The binder covers a largely hydrophobic helical face of its target, together with an adjoining strand and several charged side chains. The target is a glycosyltransferase 2-like domain-containing protein from the Parcubacteria group, and the binder is a 74-residue minibinder. All structures and binding effects here are predicted, not measured.

Target sequence: MKETFILLPTYNERENISFLVREIMTRHETIRIVVIDDNSPDGTGSVVRGLMKEIPNLTLLSRTQKQGLGEAYKAGMKHVLADPNVERIITMDADGSHSPEYISTLLSRDADLIIGSRYIKGGSIQNWEPWRYALSYGGNLYAGVLTGIPLKDLTSGFMCFRAEMLRKVDFAKIHASGYAFLIEMKFHIFYTLRGRVTEVPIVFKNRRGGESKISNHIIREGLKTPLRLLLFRIGALYNRLFT

Starting binder: DEDEDDFEYDLDNMTEEEKRQLMKLMLNEVSELVAKESRGSGNGDSHSSFVAPAAAAVVFVGSFFFLADARKEQ

Structure prediction before any mutation:
Amino acid sequence: MKETFILLPTYNERENISFLVREIMTRHETIRIVVIDDNSPDGTGSVVRGLMKEIPNLTLLSRTQKQGLGEAYKAGMKHVLADPNVERIITMDADGSHSPEYISTLLSRDADLIIGSRYIKGGSIQNWEPWRYALSYGGNLYAGVLTGIPLKDLTSGFMCFRAEMLRKVDFAKIHASGYAFLIEMKFHIFYTLRGRVTEVPIVFKNRRGGESKISNHIIREGLKTPLRLLLFRIGALYNRLFT
Amino acid sequence: DEDEDDFEYDLDNMTEEEKRQLMKLMLNEVSELVAKESRGSGNGDSHSSFVAPAAAAVVFVGSFFFLADARKEQ
């Protein structure tokens, strides 16, 4: 039996998680959902435990402390990959910005990694200030130039992985967190593992509730990671040409 | 750097001063990374290692100045 899992990393998503889980289950009765909660103080974990009584396809992975988006994804991926029946693994933001309506489109593509993309034809972003759009677009341009990955949206967390490809990932080599993790995962699949990557358009919505916060640490990591990946590419080329 | 590293921006409610501070942070960080790689790149390909970072830095800096100049015209 081939299975599809959705990974929902959460920290303080009490206001959003119930609505999102129910909307996914309404559209996709057989999809398995794993919520990875970083010990949310707002009771997100308790809401999910309550939902599990009604939804047998829902699982909660409780983590003892907040360790960031990258570590949450790694934990969820390792957990799901232990299931021999998993074929596809979808990562998705838990705040309502990624609509479940695009899940079927992601699953319809024959590639190792499919990205729900804001910046290709047919994709868009609703209700962002021009400043916020410029920041995101500029960051993606910066990362795209440095990494050489043929994707327009390097920071989208709406991703669909072929499980067989994801099993080849050496998670110990992916150190970045936040947006940098998303860039590094795409780089590892495309460049290191030579996987097929593609994009499908999505309409990205403003978060349903809560706050959108970013720290200076995450920003610095996001700026450093594309350069580190460029240096990795240059080093690999040197080794191929001269050794 | 540790205390500055913990500062958070609320992307939905940034003041104009916070926007400028963030852009300055990003410009300084990129400039510092480019300068560091110019002097200390030991990866064996010094002449080609700077073209892509320089282009990216120019695009990023241009975006910052465009936004700053647009606000001055109000």
């Amino acid at each position: 039996m081939k299975e599809t899992f959705i990974l929902l990393p959460t920290y303080n998503e009490r206001e959003n998680i119930s609505f999102l889980v129910r909307e996914i289950m309404t559209r996709h009765e057989t999809i398995r959902i794993v919520v990875i909660d970083d010990n949310s103080p707002d009771g997100t974990g308790s809401v999910v435990r309550g939902l599990m009584k009604e939804i047998p396809n829902l699982t909660l992975l409780s983590r003892t402390q907040k360790q960031g988006l990258g570590e949450a994804y790694k934990a969820g991926m390792k957990h799901v990959l232990a299931d021999p029946n998993v074929e596809r693994i979808i990562t998705m933001d838990a705040d309502g910005s990624h609509s479940p309506e695009y899940i079927s489109t992601l699953l319809s593509r024959d590639a190792d990694l499919i990205i729900g993309s804001r910046y290709i034809k047919g994709g868009s972003i609703q209700n962002w200030e021009p400043w916020r759009y410029a920041l995101s677009y500029g960051g993606n341009l910066y990362a795209g130039v440095l990494t050489g990955i043929p994707l327009k949206d390097l920071t989208s967390g709406f991703m669909c992985f072929r499980a067989e490809m994801l099993r080849k990932v050496d998670f110990a080599k992916i150190h970045a967190s936040g947006y940098a993790f998303l860039i590094e995962m795409k780089f590892h699949i495309f460049y290191t593992l030579r996987g097929r990557v593609t994009e499908v358009p999505i309409v990205f919505k403003n978060r349903r509730g809560g706050e959108s916060k970013i720290s200076n640490h995450i920003i610095r990591e996001g700026l450093k990671t594309p350069l580190r990946l460029l240096l990795f590419r240059i080093g690999a080329l040197y080794n191929r040409l001269f050794t | 750097d540790e205390d500055e590293d913990d500062f958070e921006y609320d992307l939905d409610n940034m003041t104009e001063e916070e926007k400028r501070q963030l852009m300055k942070l990003m410009l300084n960080e990129v400039s510092e990374l480019v300068a560091k790689e110019s002097r200390g790149s030991g990866n064996g390909d010094s002449h080609s290692s700077f073209v892509a970072p320089a282009a990216a830095a120019v695009v990023f800096v241009g975006s910052f100045f465009f936004l700053a100049d647009a606000r001055k015209e109000q």

Residues numbered up to 74 below belong to the binder, and those above 100 to the target. Each trial alters the incumbent, the best design so far, and is compared with it.

Q: In your view, is D5T+V59I a gain or a loss for binding?

A: Seemingly a loss, as modelled, so the starting design stays. In the binder's first helix, Asp5 hydrogen-bonds to target His217 and forms a salt bridge with Arg220, while Val59 in the third helix touches Leu141. The variant cannot be placed reliably. Threonine lacks the charge for that bridge, a plausible cost, but the larger Ile59 may also contribute.

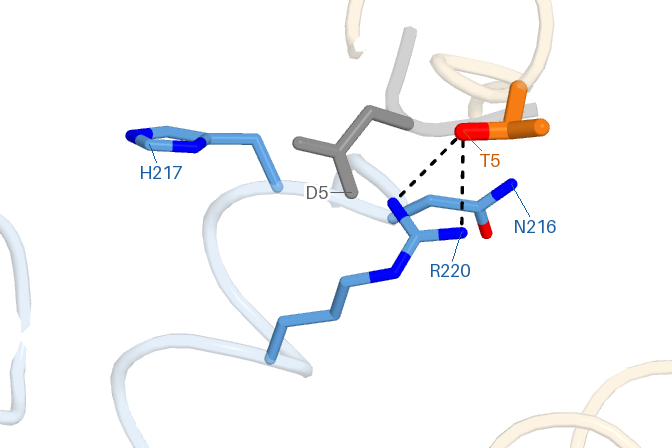
D5T near target Asn216, His217 and Arg220, with the old side chain gray, the new one orange and target residues blue. Throughout, dashed lines are the polar contacts of just the one model drawn; the text counts only contacts that most of the models share.

Q: Is the L25F+E29V variant going to bind the target worse?

A: No, it is predicted to bind better, and it becomes the incumbent. In the second helix, Phe25 keeps leucine's contacts with Asn216 and Ile219 and adds Arg220. Val29 still lies against Arg220 and Leu223 but gives up glutamate's salt bridges to Arg220 and Lys224. The binder shifts, and its Glu32 now pairs with Arg220. Broader packing and this replacement bridge may outweigh the loss.

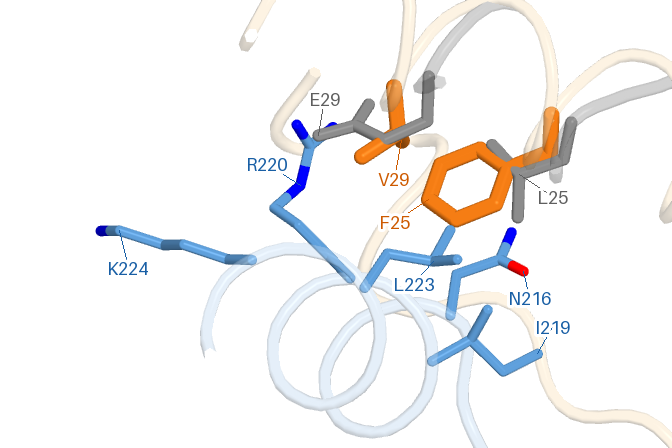
L25F+E29V beside target Asn216, Ile219, Arg220, Leu223 and Lys224.

Q: Does E8H+L11W+F25L+E37R improve binding, or is it a liability?

A: It's a large predicted liability, and the incumbent stands. Beforehand, Glu8 lies along the target strand, Leu11 in the following loop nestles against Arg132, Ser212 and Ile214, Phe25 reaches Arg220, and Glu37 touches Leu231. No dependable arrangement emerges afterward. Tryptophan may crowd the site of Leu11, although the trial isolates no single cause.

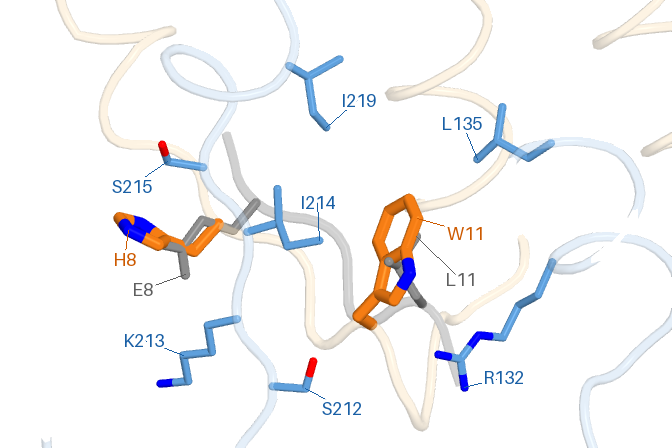
E8H+L11W with target Arg132, Ser212, Ile214 and Ser215.

Q: Is L11E+L22Q+L33E+A70L harmful or helpful?

A: Helpful, the prediction suggests, and all four changes carry forward. Glu11 retains leucine's contacts while adding a salt bridge to Arg132 and another hydrogen bond to Ser212. In the second helix, Gln22 keeps Ile219 and gains a hydrogen bond to Trp131, and Glu33 touches Leu227 as well as Lys224. Position 70 has no lasting contact before or after. The binder shifts again. Long polar side chains may suit these sites because their stems pack while their tips find partners.

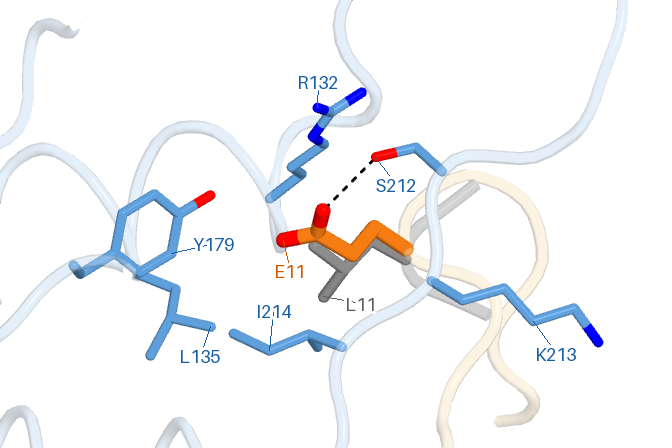
L11E among target Arg132, Ser212 and Ile214.

Q: What happens to binding in the F7I+V29T+H47Y+F60K variant?

A: Predicted binding goes up, making this the incumbent. Ile7 preserves a backbone hydrogen bond to Asn216, and Thr29 keeps valine's contacts. In the third helix, Tyr47 meets Gly235 and Tyr238, where histidine had no stable partner, and nearby Ser46 and Phe50 also engage Tyr238. This aromatic patch may more than repay the contacts lost between position 60 and Leu141, and between Tyr9 and Asn216 and Ile219.

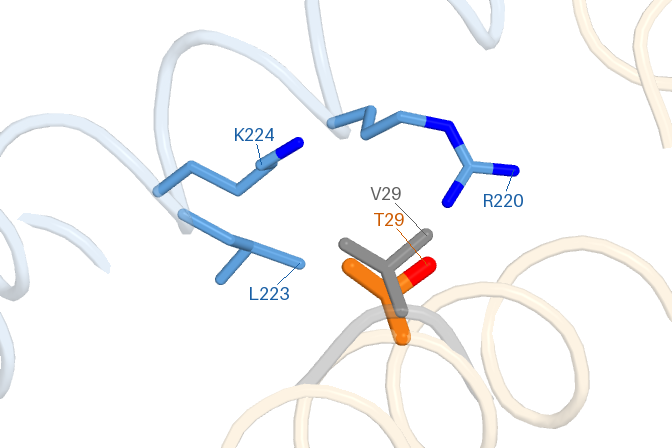
V29T beside target Arg220, Leu223 and Lys224.

Q: What is the expected affinity change for the E37M+D69T variant?

A: An increase is expected, and both changes are kept. Met37 adds Leu227 to glutamate's contact with Leu231, a sensible setting for a nonpolar side chain. In the third helix, Asp69 hydrogen-bonds to the backbone of Gly138, whereas Thr69 bonds to that of Ala134 and rests against Tyr137 and Gly138. Binder Asp10 also moves clear of the like-charged Glu211. Either change could supply the gain.

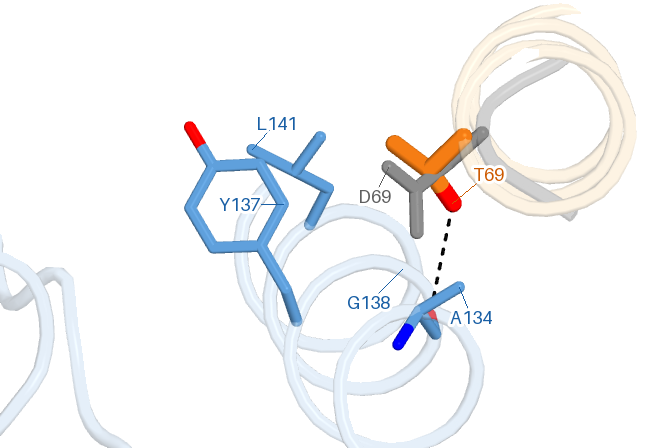
D69T with target Ala134, Tyr137, Gly138 and Leu141.

Q: Would you call F25H+T69I a gain or a loss for binding?

A: A large loss, by prediction, so neither change is kept. The variant finds no convincing placement. Histidine is smaller and more polar than the phenylalanine covering Ile219, and isoleucine lacks the side-chain oxygen through which both aspartate and threonine bond to the target backbone. Either difference might be responsible.

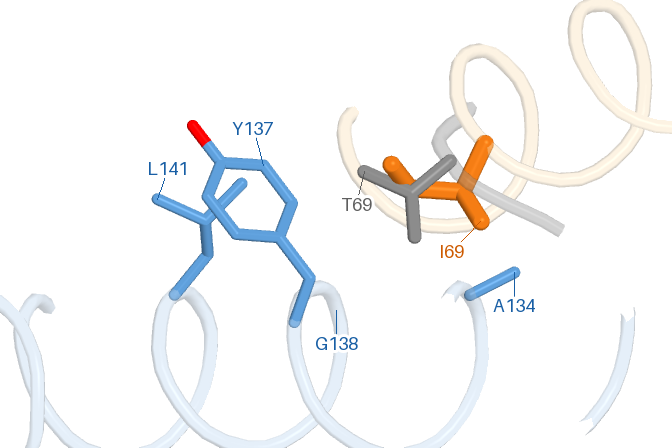
T69I overlaid on the incumbent's pose, near target Ala134, Tyr137 and Gly138.

Q: Is the D5N+M14Q+Q22D+E33D variant going to bind the target worse?

A: Yes, far worse in the model, and the incumbent remains. Asp5 and Glu33 pair with Arg220 and Lys224 respectively, while loop residue Met14 and Gln22 contact Trp131. The variant's own contacts are uncertain. Removing the charge at 5, making 14 polar and shortening 22 and 33 could each weaken these links.

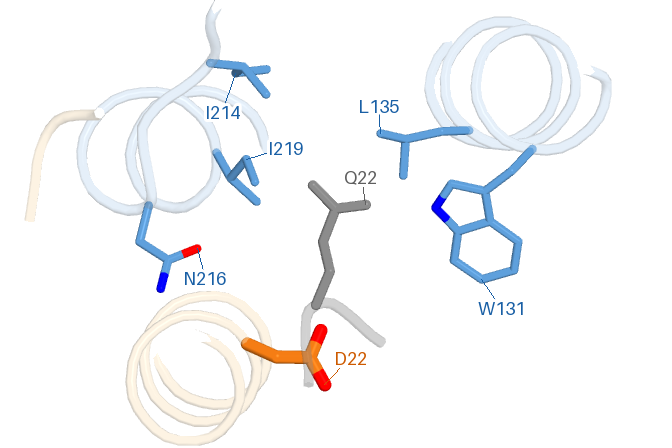
Q22D overlaid on the incumbent's pose, near target Trp131 and Ile219.

Q: Does Y9S+F66W improve binding, or is it a liability?

A: It's a severe computed liability and is dropped. Tyr9 pairs its backbone with Ile214 and lies against Ile214 and Ile219. Phe66, in the third helix, sits over Gly138 and Gly139, bordered by Leu135, Tyr142 and Leu223. With no trustworthy structure for the variant, the explanation is an inference: serine may leave a gap, and tryptophan may overfill the hollow above the glycines.

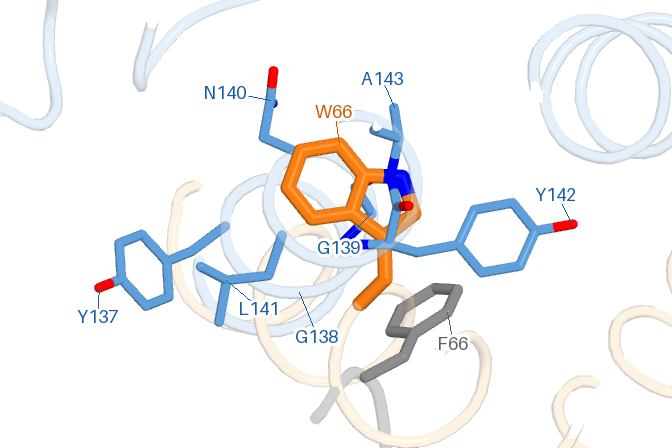
F66W overlaid on the incumbent's pose, near target Gly138, Gly139 and Tyr142.

Q: Is F66M+E73A harmful or helpful?

A: Apparently helpful, as computed, and this becomes the incumbent. Met66 keeps phenylalanine's contacts except Leu135. Near the end of the same helix, Ala73 touches Trp131, where glutamate touched Pro130 and Ala134, and binder Val59 gains Leu146. Flexible methionine may fit the hollow more comfortably than a ring, but its effect cannot be separated from that of Ala73.

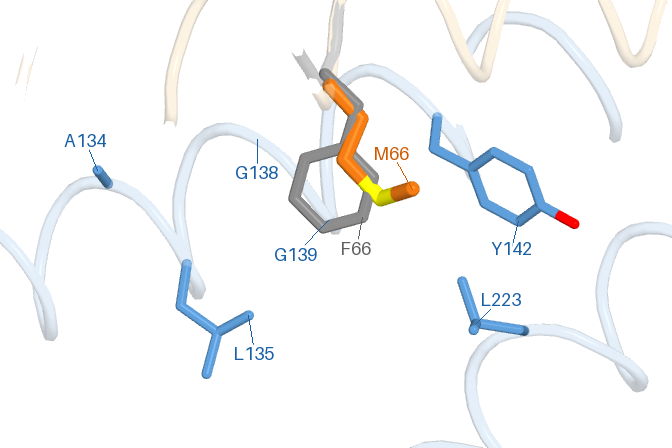
F66M among target Leu135, Gly138, Gly139, Tyr142 and Leu223.

Q: What happens to binding in the D6N+M26I variant?

A: It likely stays put, the model says, and the incumbent is retained. Neither residue at position 6 engages the target consistently. In the second helix, Ile26 holds Ile219 and Leu223 but loses methionine's reach to Leu135, suggesting that a shorter hydrophobic side chain suffices.

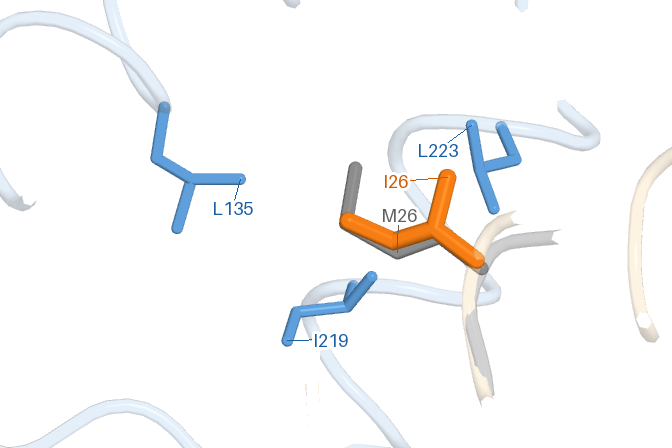
M26I beside target Leu135, Ile219 and Leu223.

Q: What is the expected affinity change for the S46G+V61K variant?

A: None to speak of is predicted, so neither change is adopted. Gly46 loses serine's hydrogen bond and only grazes Tyr238, while Phe50 picks up Leu237, perhaps compensating. In the third helix, Lys61 contacts Val145 as valine does, presumably through its hydrocarbon stem.

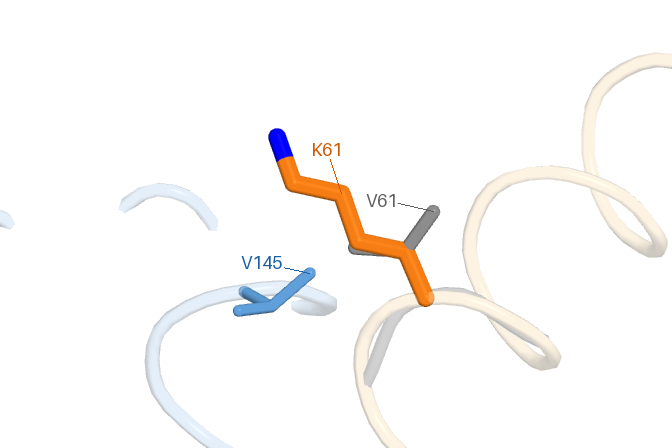
V61K next to target Val145.

Q: Is G62A+Q74M a gain or a loss for binding, in your view?

A: Seemingly neither; the prediction is a wash, and the incumbent stays. Ala62 settles against Tyr142, Val145 and Leu146, which glycine hardly reaches, but neighbouring Val61 loses Val145, possibly offsetting this. At the binder's tip, Met74 touches Trp131 just as glutamine does.

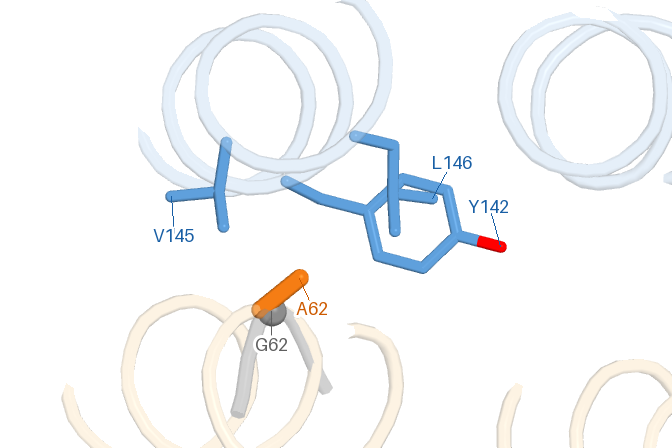
G62A with target Tyr142, Val145 and Leu146.

Q: Is the S63L+Q74M variant going to bind the target worse?

A: No, it is expected to bind about equally, and it is not carried forward. Leu63 in the third helix only brushes Tyr142, like serine, and Met74 again preserves the Trp131 contact. Extra hydrophobicity seems to offer little at these positions.

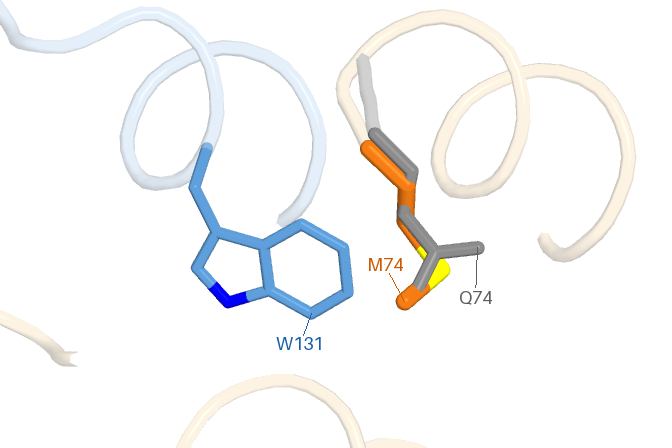
Q74M next to target Trp131.

Q: Does S46G+V58T improve binding, or is it a liability?

A: Neither; it's modelled as neutral, leaving the incumbent in place. Gly46 again gives up the hydrogen bond to Tyr238 as Phe50 gains Leu237. In the third helix, Thr58 keeps valine's contacts with Val145, Leu146 and Leu230, probably because the two have similar shapes.

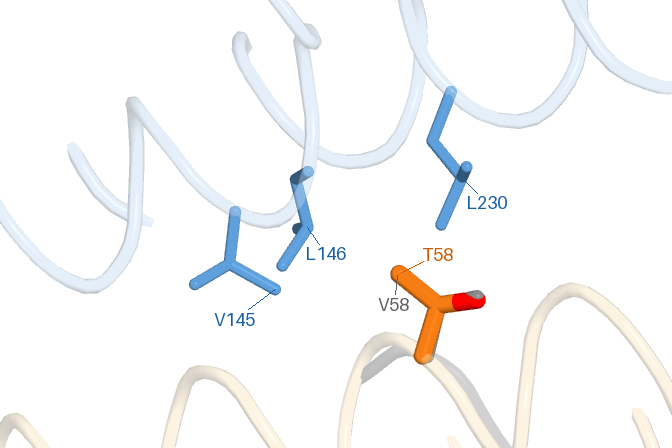
V58T among target Val145, Leu146 and Leu230.

The best design overall is the one produced by F66M+E73A, and it is predicted to bind far better than the start. In full, it carries F7I+L11E+L22Q+L25F+E29T+L33E+E37M+H47Y+F60K+F66M+D69T+A70L+E73A.

Final binder: DEDEDDIEYDEDNMTEEEKRQQMKFMLNTVSEEVAKMSRGSGNGDSYSSFVAPAAAAVVKVGSFFMLATLRKAQ

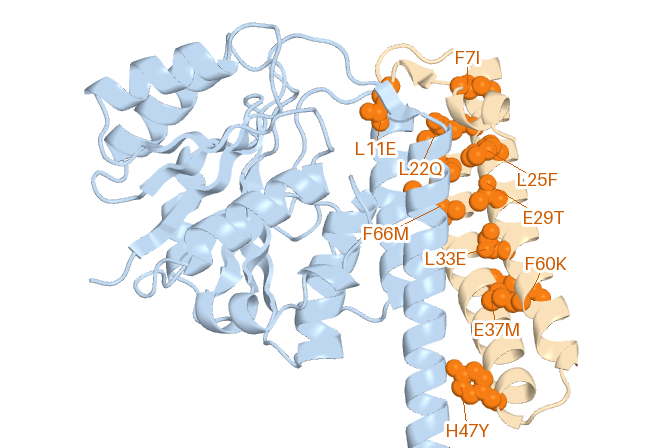
The final complex, with the target pale blue, the binder pale orange and side chains that differ from the start as orange spheres.

For this target, the predictions favor a hydrophobic centre with acidic partners for the surrounding positive charges. The binder's backbone at 5, 7, 9 and 11 pairs with the target stretch from Ser212 to His217. Asp5 and Glu32 meet Arg220, Glu11 and Asp12 meet Arg132, and Glu33 meets Lys224. Nonpolar side chains at 25, 26 and 37 cover Ile219, Leu223 and Leu227, Met66 lies over the target's glycines, and aromatics at 47 and 50 engage Tyr238. The favored design also has a long hydrogen-bonding side chain at 22 for Trp131 and a small polar one at 69.

The substitutions tried at 6, 26, 46, 58, 61, 62, 63 and 74 make little predicted difference. The predictions disfavor variants that remove the charge at 5, put tryptophan at 11 or 66, shorten 9, 22 or 33, or combine histidine at 25 with isoleucine at 69. Because these changes come in groups, each individual warning remains tentative.